User: A lone phenylalanine sits among the aliphatic and polar side chains of a mostly helical site on a HEPN domain-containing protein from Umezawaea. What does a nanobody need to bind there?

Target: MDSATATAIQDEVAERLVFANGLLSAVRLPGGIWPRCCVWLLRTALERTVSAVLRSHDEPDTSPRTDLLTLPLYADPRIASATSRLWEALTRVANHQDYELAPTAAELRKWHTEAVRTTTALFAEVDTAAR

Starting nanobody: EVQLQASGGGFVQPGGSLRLSCAASGAVGGLFAAGWFRQAPGKEREFVSAINLLVDDLHYYADSVKGRFTISRDNSKNTVYLQMNSLRAEDTATYYCAWLLGFNFRKRANYWGQGTQVTVSS

The two are predicted to dock like this:
Amino acid sequence: MDSATATAIQDEVAERLVFANGLLSAVRLPGGIWPRCCVWLLRTALERTVSAVLRSHDEPDTSPRTDLLTLPLYADPRIASATSRLWEALTRVANHQDYELAPTAAELRKWHTEAVRTTTALFAEVDTAAR
Amino acid sequence: EVQLQASGGGFVQPGGSLRLSCAASGAVGGLFAAGWFRQAPGKEREFVSAINLLVDDLHYYADSVKGRFTISRDNSKNTVYLQMNSLRAEDTATYYCAWLLGFNFRKRANYWGQGTQVTVSS
């Protein structure tokens, strides 16, 4: 994967995290759908980041779950485990069809913080490896 | 458009301290990170320090400044600070604040401020 492609992916992920921060920081939110939007932004940011790590090591495209199982081969196991746990939490919320289990703003903020930390750590390892 | 104003440079003896400030103004938008680069005469610009703007406690330092420099921010003022302690002659450079859109903050910035000169000499 060339440097320009890697940079574009990193910028895309950062944009999703910045946009999610904006949703969580807004004084007035549109009804109903903003928690699902935030969950989608965070989950896709993680998936894009994990895929980029694996593709930088010539792994084939697979599912997000398979990618997460492979991730410890190329990243610090603690970071990989944290990423997997966060992805599982976001996926449970994303798969729910009604609002009775909607996450709180506090839970979303916590998940946002975790997503920023894990994506940052994963991209730092990619930058070091590409040297 | 974001405009950046760096200040706080000056002359100091080895072992001294300075505090740089970088105030951002203009277009309000969530940026990903902010930080400092420096360039000594005849050398390439190098990364010094960065802070994540989404998560307060994610701070980054070049190896050459770890333990001596501390980056911080004031969210209410859109301002980032670099406290520079135990200054050495090799810290002499023009210091540039930078605001960054992505994860590659060690190598590039998206918006640059004007530089402020730091000179460390006897």

Advisor: Every structure and outcome here is computed, and none is confirmed by experiment. That phenylalanine is the target's Phe123, and the binder's CDR3 lays Phe103 against it. CDR1 meets the target's Ala14 and Val18, while CDR2 reaches Val116 and Arg117.

User: The binder's Leu58, in CDR2, rests against the target's Arg117. Does leucine 58 to asparagine lose or gain affinity?

Advisor: It loses predicted affinity, so the starting design remains the baseline. Asn58 only grazes the target's Arg117 and Thr120. The binder's Asp57 loses its salt bridge to Arg117, although Asp56 gains a backbone hydrogen bond there. Leucine probably supports the arginine's aliphatic stem better.

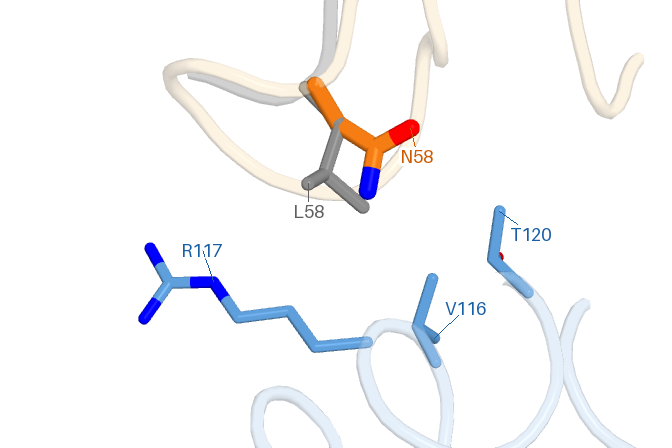
Leucine 58 to asparagine, old side chain gray and new orange, with target Val116, Arg117 and Thr120 in blue. Throughout, dashed lines are the polar contacts of just the one model drawn; the text goes by what most predictions agree on, which may be fewer bonds.

User: In CDR1, Gly29 has no stable contact and Gly30 brushes the target's Val18. Phe103 lies against the target's Gln10, Val13, Ala14, Leu17, Thr119, Thr120 and Phe123. Do glycine 29 to serine, glycine 30 to threonine and phenylalanine 103 to tyrosine reduce the hold?

Advisor: No, the modelled hold becomes firmer, and this variant is the new baseline. Tyr103 keeps the ring's contacts except Leu17 and hydrogen-bonds to the target's Thr119, while Ser29 and Thr30 skim Val18. The hydroxyl or a less flexible CDR1 could contribute, but neither is isolated.

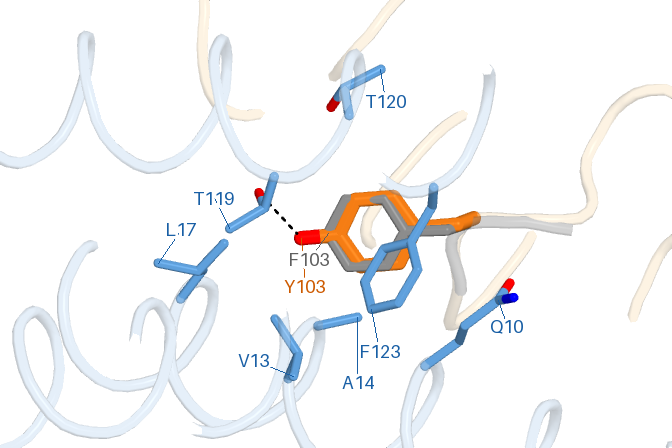
Phenylalanine 103 to tyrosine, with target Gln10, Leu17, Thr119 and Phe123.

User: Phe32 in CDR1 covers the target's Ala14 and Val18. Leu54 in CDR2 meets its Leu17, Val18, Asn21, His112 and Val116, and Leu58 its Val116 and Arg117. Say whether phenylalanine 32 to tryptophan, leucine 54 to threonine and leucine 58 to glutamate hurt or help.

Advisor: They hurt predicted binding badly and are dropped. No reliable pose emerges, so new contacts are unknown. A bulkier ring and the loss of both leucines may spoil the hydrophobic fit.

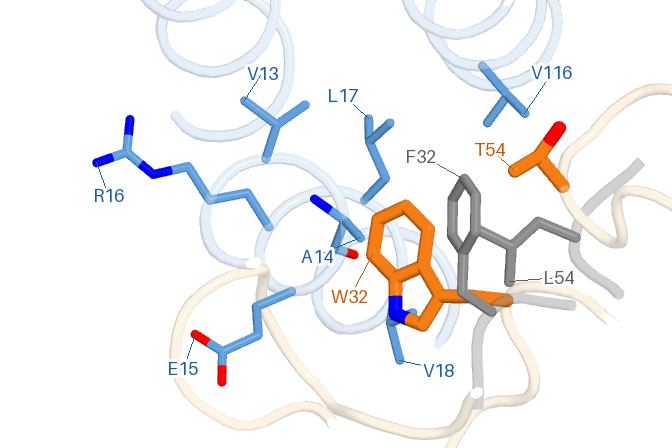
Leucine 54 to threonine and phenylalanine 32 to tryptophan, laid onto the earlier pose, with target Ala14, Leu17, Val18 and Val116.

User: With Phe32 on the target's Ala14 and Val18, and Tyr103 bonded to its Thr119, do phenylalanine 32 to isoleucine and tyrosine 103 to glutamine lose or gain affinity?

Advisor: Predicted affinity falls sharply, and the baseline stands. The variant cannot be placed with confidence, perhaps because neither new side chain offers a ring's broad surface.

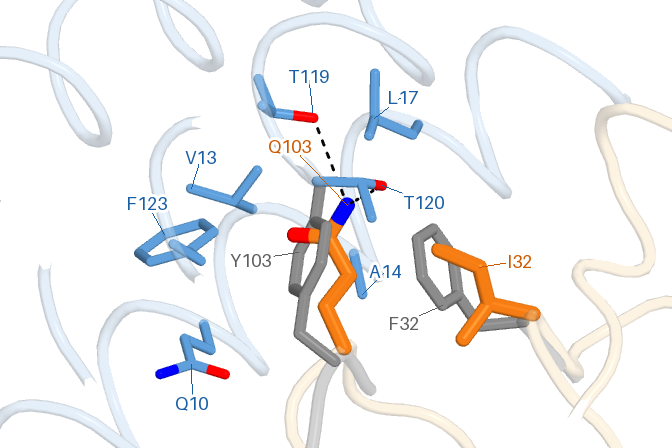
Tyrosine 103 to glutamine and phenylalanine 32 to isoleucine, with target Ala14, Thr119 and Phe123.

User: Asn104 in CDR3 just reaches the target's Gln10. Does asparagine 104 to threonine weaken the hold?

Advisor: No, the computed hold is about the same, and the baseline keeps asparagine. Thr104 leans on the target's Thr7, Phe32 gains its Leu17, and Leu58 trades its Arg117 for Thr120. These shifts seem to add little overall.

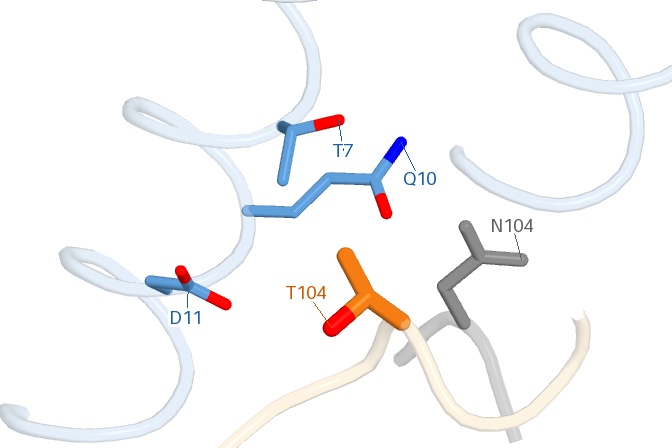
Asparagine 104 to threonine, with target Thr7, Gln10 and Asp11.

User: Ala34 in CDR1 makes no lasting contact, and Leu101 in CDR3 grazes the target's Ala14. Do alanine 34 to glycine and leucine 101 to lysine hurt or help?

Advisor: They help predicted binding, and both enter the baseline. Lys101 lightly touches the target's Asp11 and Ala14, and Gly34 stays clear. Phe32 gains the target's Leu17, while Asp57 loses its salt bridge and Leu58 its packing with Arg117. Lysine may suit the nearby acidic Asp11, but the contacts do not settle the cause.

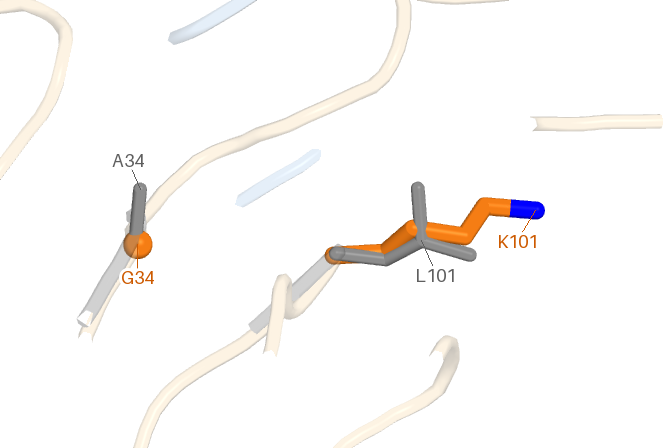
Leucine 101 to lysine and alanine 34 to glycine, with no target residue near enough to draw.

User: Phe32 now spans the target's Ala14, Leu17, Val18 and Val116, with Lys101 near its Asp11 and Tyr103 against its Phe123. Is affinity lost or gained with phenylalanine 32 to leucine, lysine 101 to tyrosine and tyrosine 103 to threonine?

Advisor: A large loss is predicted, so nothing carries forward. There is no trustworthy pose to inspect, but a ring at 101 apparently cannot make up for those removed.

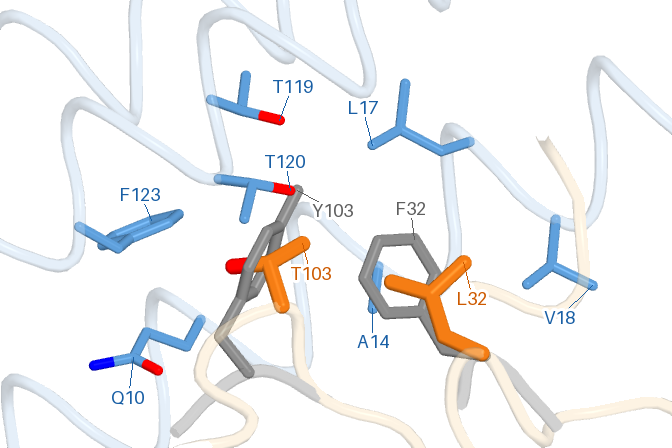
Tyrosine 103 to threonine and phenylalanine 32 to leucine, with target Ala14, Val18 and Phe123.

User: Ala33 in CDR1 has no regular partner on the target. Does alanine 33 to histidine reduce the hold?

Advisor: No, a firmer hold is predicted, and His33 joins the baseline. It has no stable target contact either, and Leu54 loses its packing on the target's Leu17. The contacts do not explain the gain, though an effect on loop shape is possible.

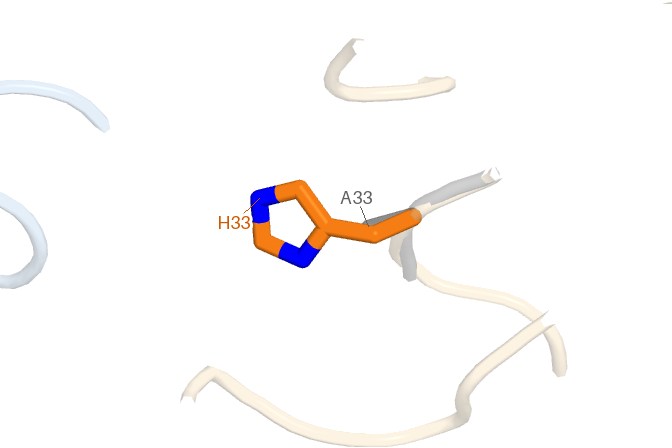
Alanine 33 to histidine, with no target residue close enough to show.

User: Arg108 in CDR3 forms a salt bridge with the target's Asp11, and Phe32 covers the patch around its Val18. Say whether phenylalanine 32 to valine with arginine 108 to asparagine hurts or helps.

Advisor: The pair greatly hurts modelled binding and is discarded. Val32 retains only the target's Ala14, and Asn108 makes no stable contact. Lost packing and the lost salt bridge may both matter.

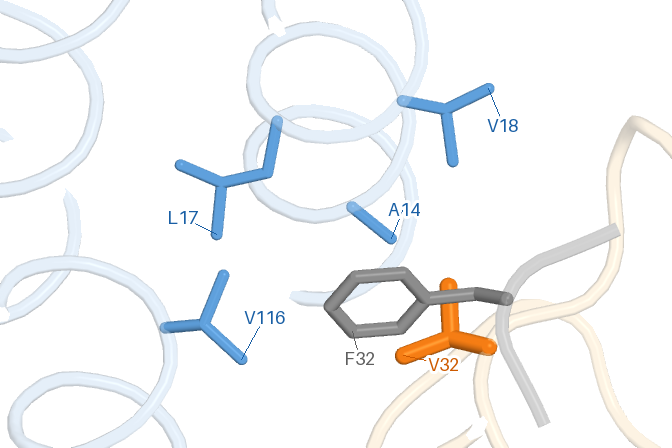
Phenylalanine 32 to valine, with target Ala14, Leu17, Val18 and Val116.

User: Leu31 in CDR1 skims the target's Val18, and Tyr103 hydrogen-bonds to its Thr119. Do leucine 31 to asparagine and tyrosine 103 to phenylalanine lose or gain affinity?

Advisor: Neither gain nor loss is predicted, so the baseline stays. Asn31 still skims Val18, and Phe103 keeps the packing without the hydrogen bond. This suggests that the ring matters more than its hydroxyl.

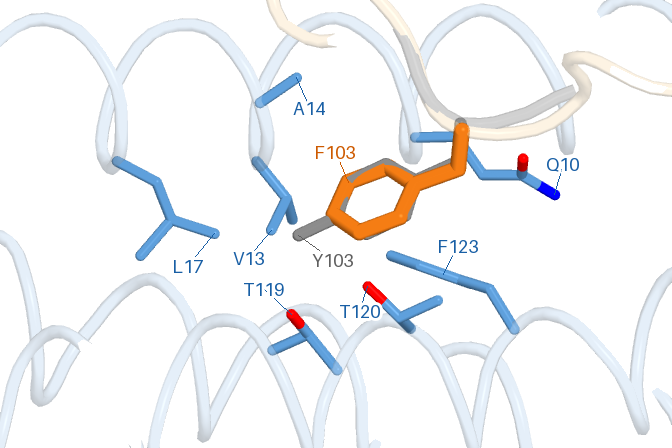
Tyrosine 103 to phenylalanine, with target Val13, Thr119 and Phe123.

User: Asp57 now only brushes the target's Arg117, while Phe32 and Tyr103 share its Ala14. Do phenylalanine 32 to isoleucine, aspartate 57 to glycine and tyrosine 103 to valine loosen the hold?

Advisor: Yes, the expected hold is much reduced, and the baseline is unchanged. Ile32 keeps only the target's Ala14, Val103 only its Thr120, and Gly57 has no partner. The binder's Asp56 hydrogen bond and Arg108 salt bridge also disappear. The smaller, branched side chains probably cannot span what the rings cover.

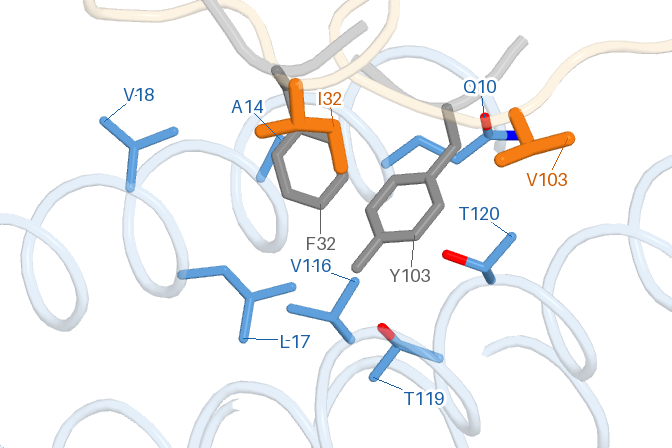
Tyrosine 103 to valine and phenylalanine 32 to isoleucine, with target Ala14, Val18 and Thr120.

User: His33 is clear of the target, Leu58 rests on its Arg117, and Tyr103 bridges its helices. Do histidine 33 to isoleucine, leucine 58 to isoleucine and tyrosine 103 to leucine hurt or help?

Advisor: They hurt computed binding severely, and none is kept. Ile33 stays clear, and Ile58 meets the target's Val116 and Arg117. Leu103 retains its Gln10, Val13 and Phe123 but loses Ala14, Thr119 and Thr120. Hydrophobicity alone may not suffice at 103, although removing His33 could also cost.

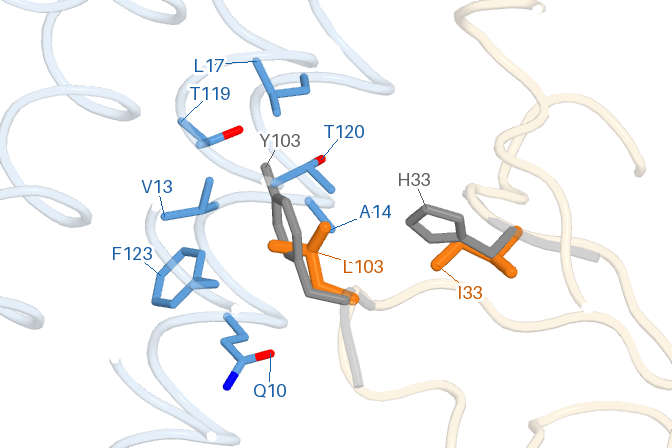
Tyrosine 103 to leucine and histidine 33 to isoleucine, with target Gln10, Val13 and Phe123.

User: Asp56 in CDR2 has a backbone hydrogen bond to the target's Arg117. Does aspartate 56 to asparagine lose or gain affinity?

Advisor: Predicted affinity is about level, and aspartate stays. Asn56 makes no lasting contact, so that bond and the charge appear dispensable.

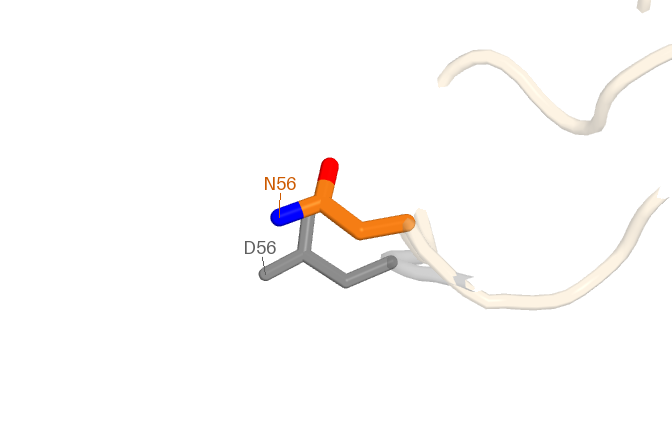
Aspartate 56 to asparagine, with no target residue near enough to draw.

User: Tyr103 touches the target's Gln10, Val13 and Ala14 on one helix, and Thr119, Thr120 and Phe123 on another. Does tyrosine 103 to alanine reduce the hold?

Advisor: Yes, the modelled hold drops steeply, so tyrosine remains. Ala103 reaches only Thr120 and Phe123, and a new contact between Asn104 and the target's Asp127 does not compensate. This lone replacement shows the importance of the side chain, which probably fills the space between the helices.

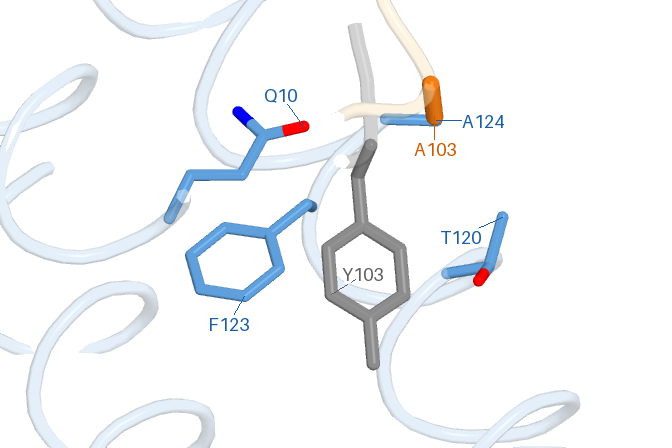
Tyrosine 103 to alanine, the old binder laid onto the new pose, with target Gln10, Thr120 and Phe123.

User: Asn52 in CDR2 grazes the target's Val116, while Tyr103 and Asn104 hydrogen-bond to its Thr119 and Thr7, respectively. Say whether asparagine 52 to isoleucine, tyrosine 103 to threonine and asparagine 104 to serine hurt or help.

Advisor: They hurt predicted binding greatly, and the baseline stands. Ile52 meets the target's Thr120, Ser104 makes a backbone hydrogen bond to its Gln10, and Thr103 keeps just Ala14 and Phe123. Phe32 also slips off the target's Val18 and Val116. The missing ring is a likely cause, though not isolated here.

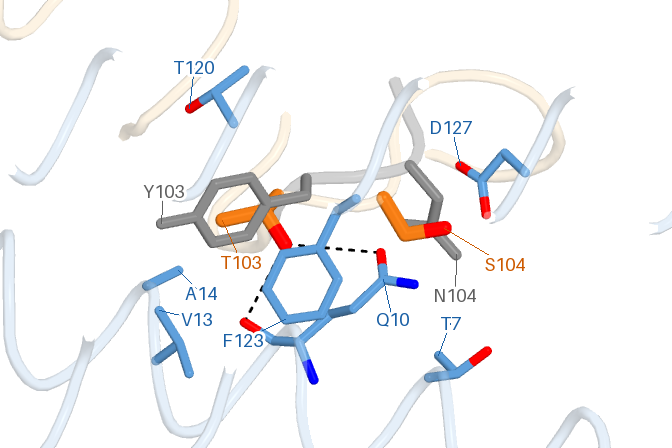
Tyrosine 103 to threonine and asparagine 104 to serine, with target Thr7, Gln10, Ala14 and Phe123.

User: Leu31 makes glancing contact with the target's Val18. Does leucine 31 to valine lose or gain affinity?

Advisor: Neither, by prediction, and leucine is retained. Val31 touches Val18 just as lightly, which suggests a tolerant position at the rim.

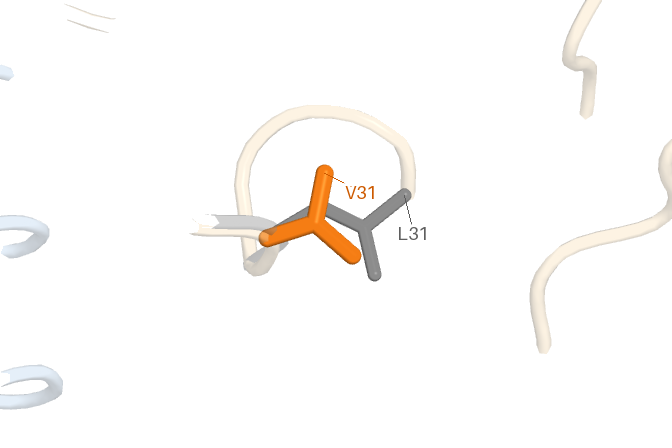
Leucine 31 to valine, with no target residue close enough to show.

User: Phe32 lies across the target's Ala14, Leu17, Val18 and Val116. Does phenylalanine 32 to serine weaken the hold?

Advisor: Yes, the predicted hold is reduced, and phenylalanine stays. Ser32 merely brushes Ala14 and Val18, while Leu54 picks up Leu17 and Val116. A small polar side chain probably covers this nonpolar patch poorly, with Leu54 perhaps compensating in part.

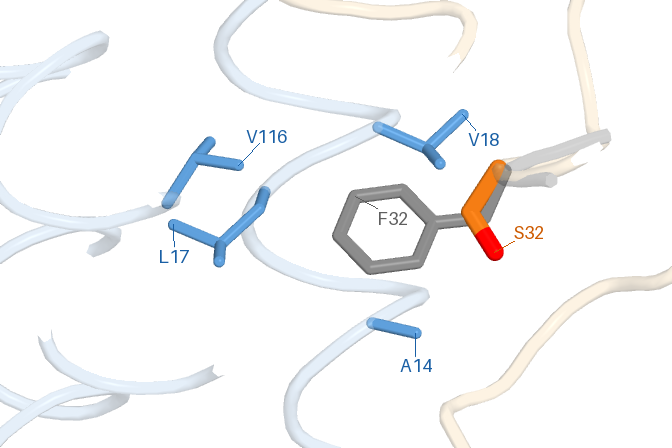
Phenylalanine 32 to serine, with target Ala14, Leu17, Val18 and Val116.

User: Beside Phe32 on that patch, Leu54 meets the target's Val18, Asn21 and His112, and Leu58 its Arg117. Do phenylalanine 32 to valine, leucine 54 to threonine and leucine 58 to tyrosine hurt or help?

Advisor: They hurt expected binding heavily and are not adopted. The pose is too uncertain to read, but shrinking both 32 and 54 plausibly leaves the target's Val18 poorly covered.

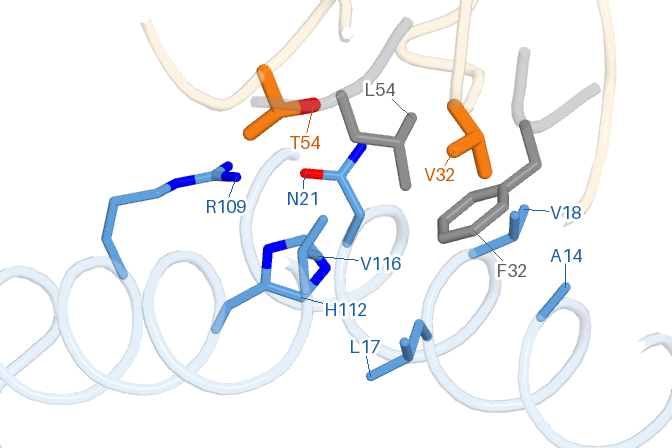
Leucine 54 to threonine and phenylalanine 32 to valine, with target Val18, Asn21, His112 and Val116.

User: Which design is best overall, and what does this target want?

Advisor: The best carries glycine 29 to serine, glycine 30 to threonine, alanine 33 to histidine, alanine 34 to glycine, leucine 101 to lysine and phenylalanine 103 to tyrosine. Its predicted binding is far better than the starting design's, and its interface is confidently modelled.

Final nanobody: EVQLQASGGGFVQPGGSLRLSCAASGAVSTLFHGGWFRQAPGKEREFVSAINLLVDDLHYYADSVKGRFTISRDNSKNTVYLQMNSLRAEDTATYYCAWLKGYNFRKRANYWGQGTQVTVSS

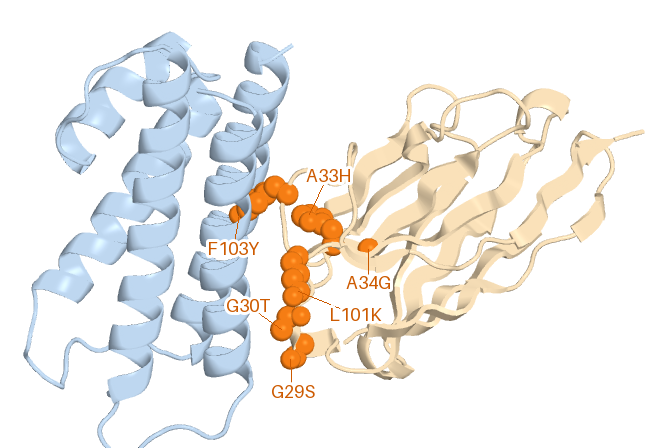
The final complex, target pale blue and binder pale orange, with side chains that differ from the start as orange spheres.

The predictions favor tyrosine or phenylalanine at binder position 103, between the target's helices, and phenylalanine at 32, over its Ala14, Leu17, Val18 and Val116. They prefer leucine to asparagine at 58, beside the target's Arg117. The binder's hydrophobic Leu54 and the salt bridge from Arg108 to the target's Asp11 look worth keeping, though that evidence comes only from combined replacements.

They also favor the binder's His33, and Gly34 together with Lys101, despite little direct contact. Positions 31, 56 and 104 tolerate the modest replacements tried. Above all, the predictions argue against trading the rings at 32 and 103 for smaller aliphatic or polar side chains.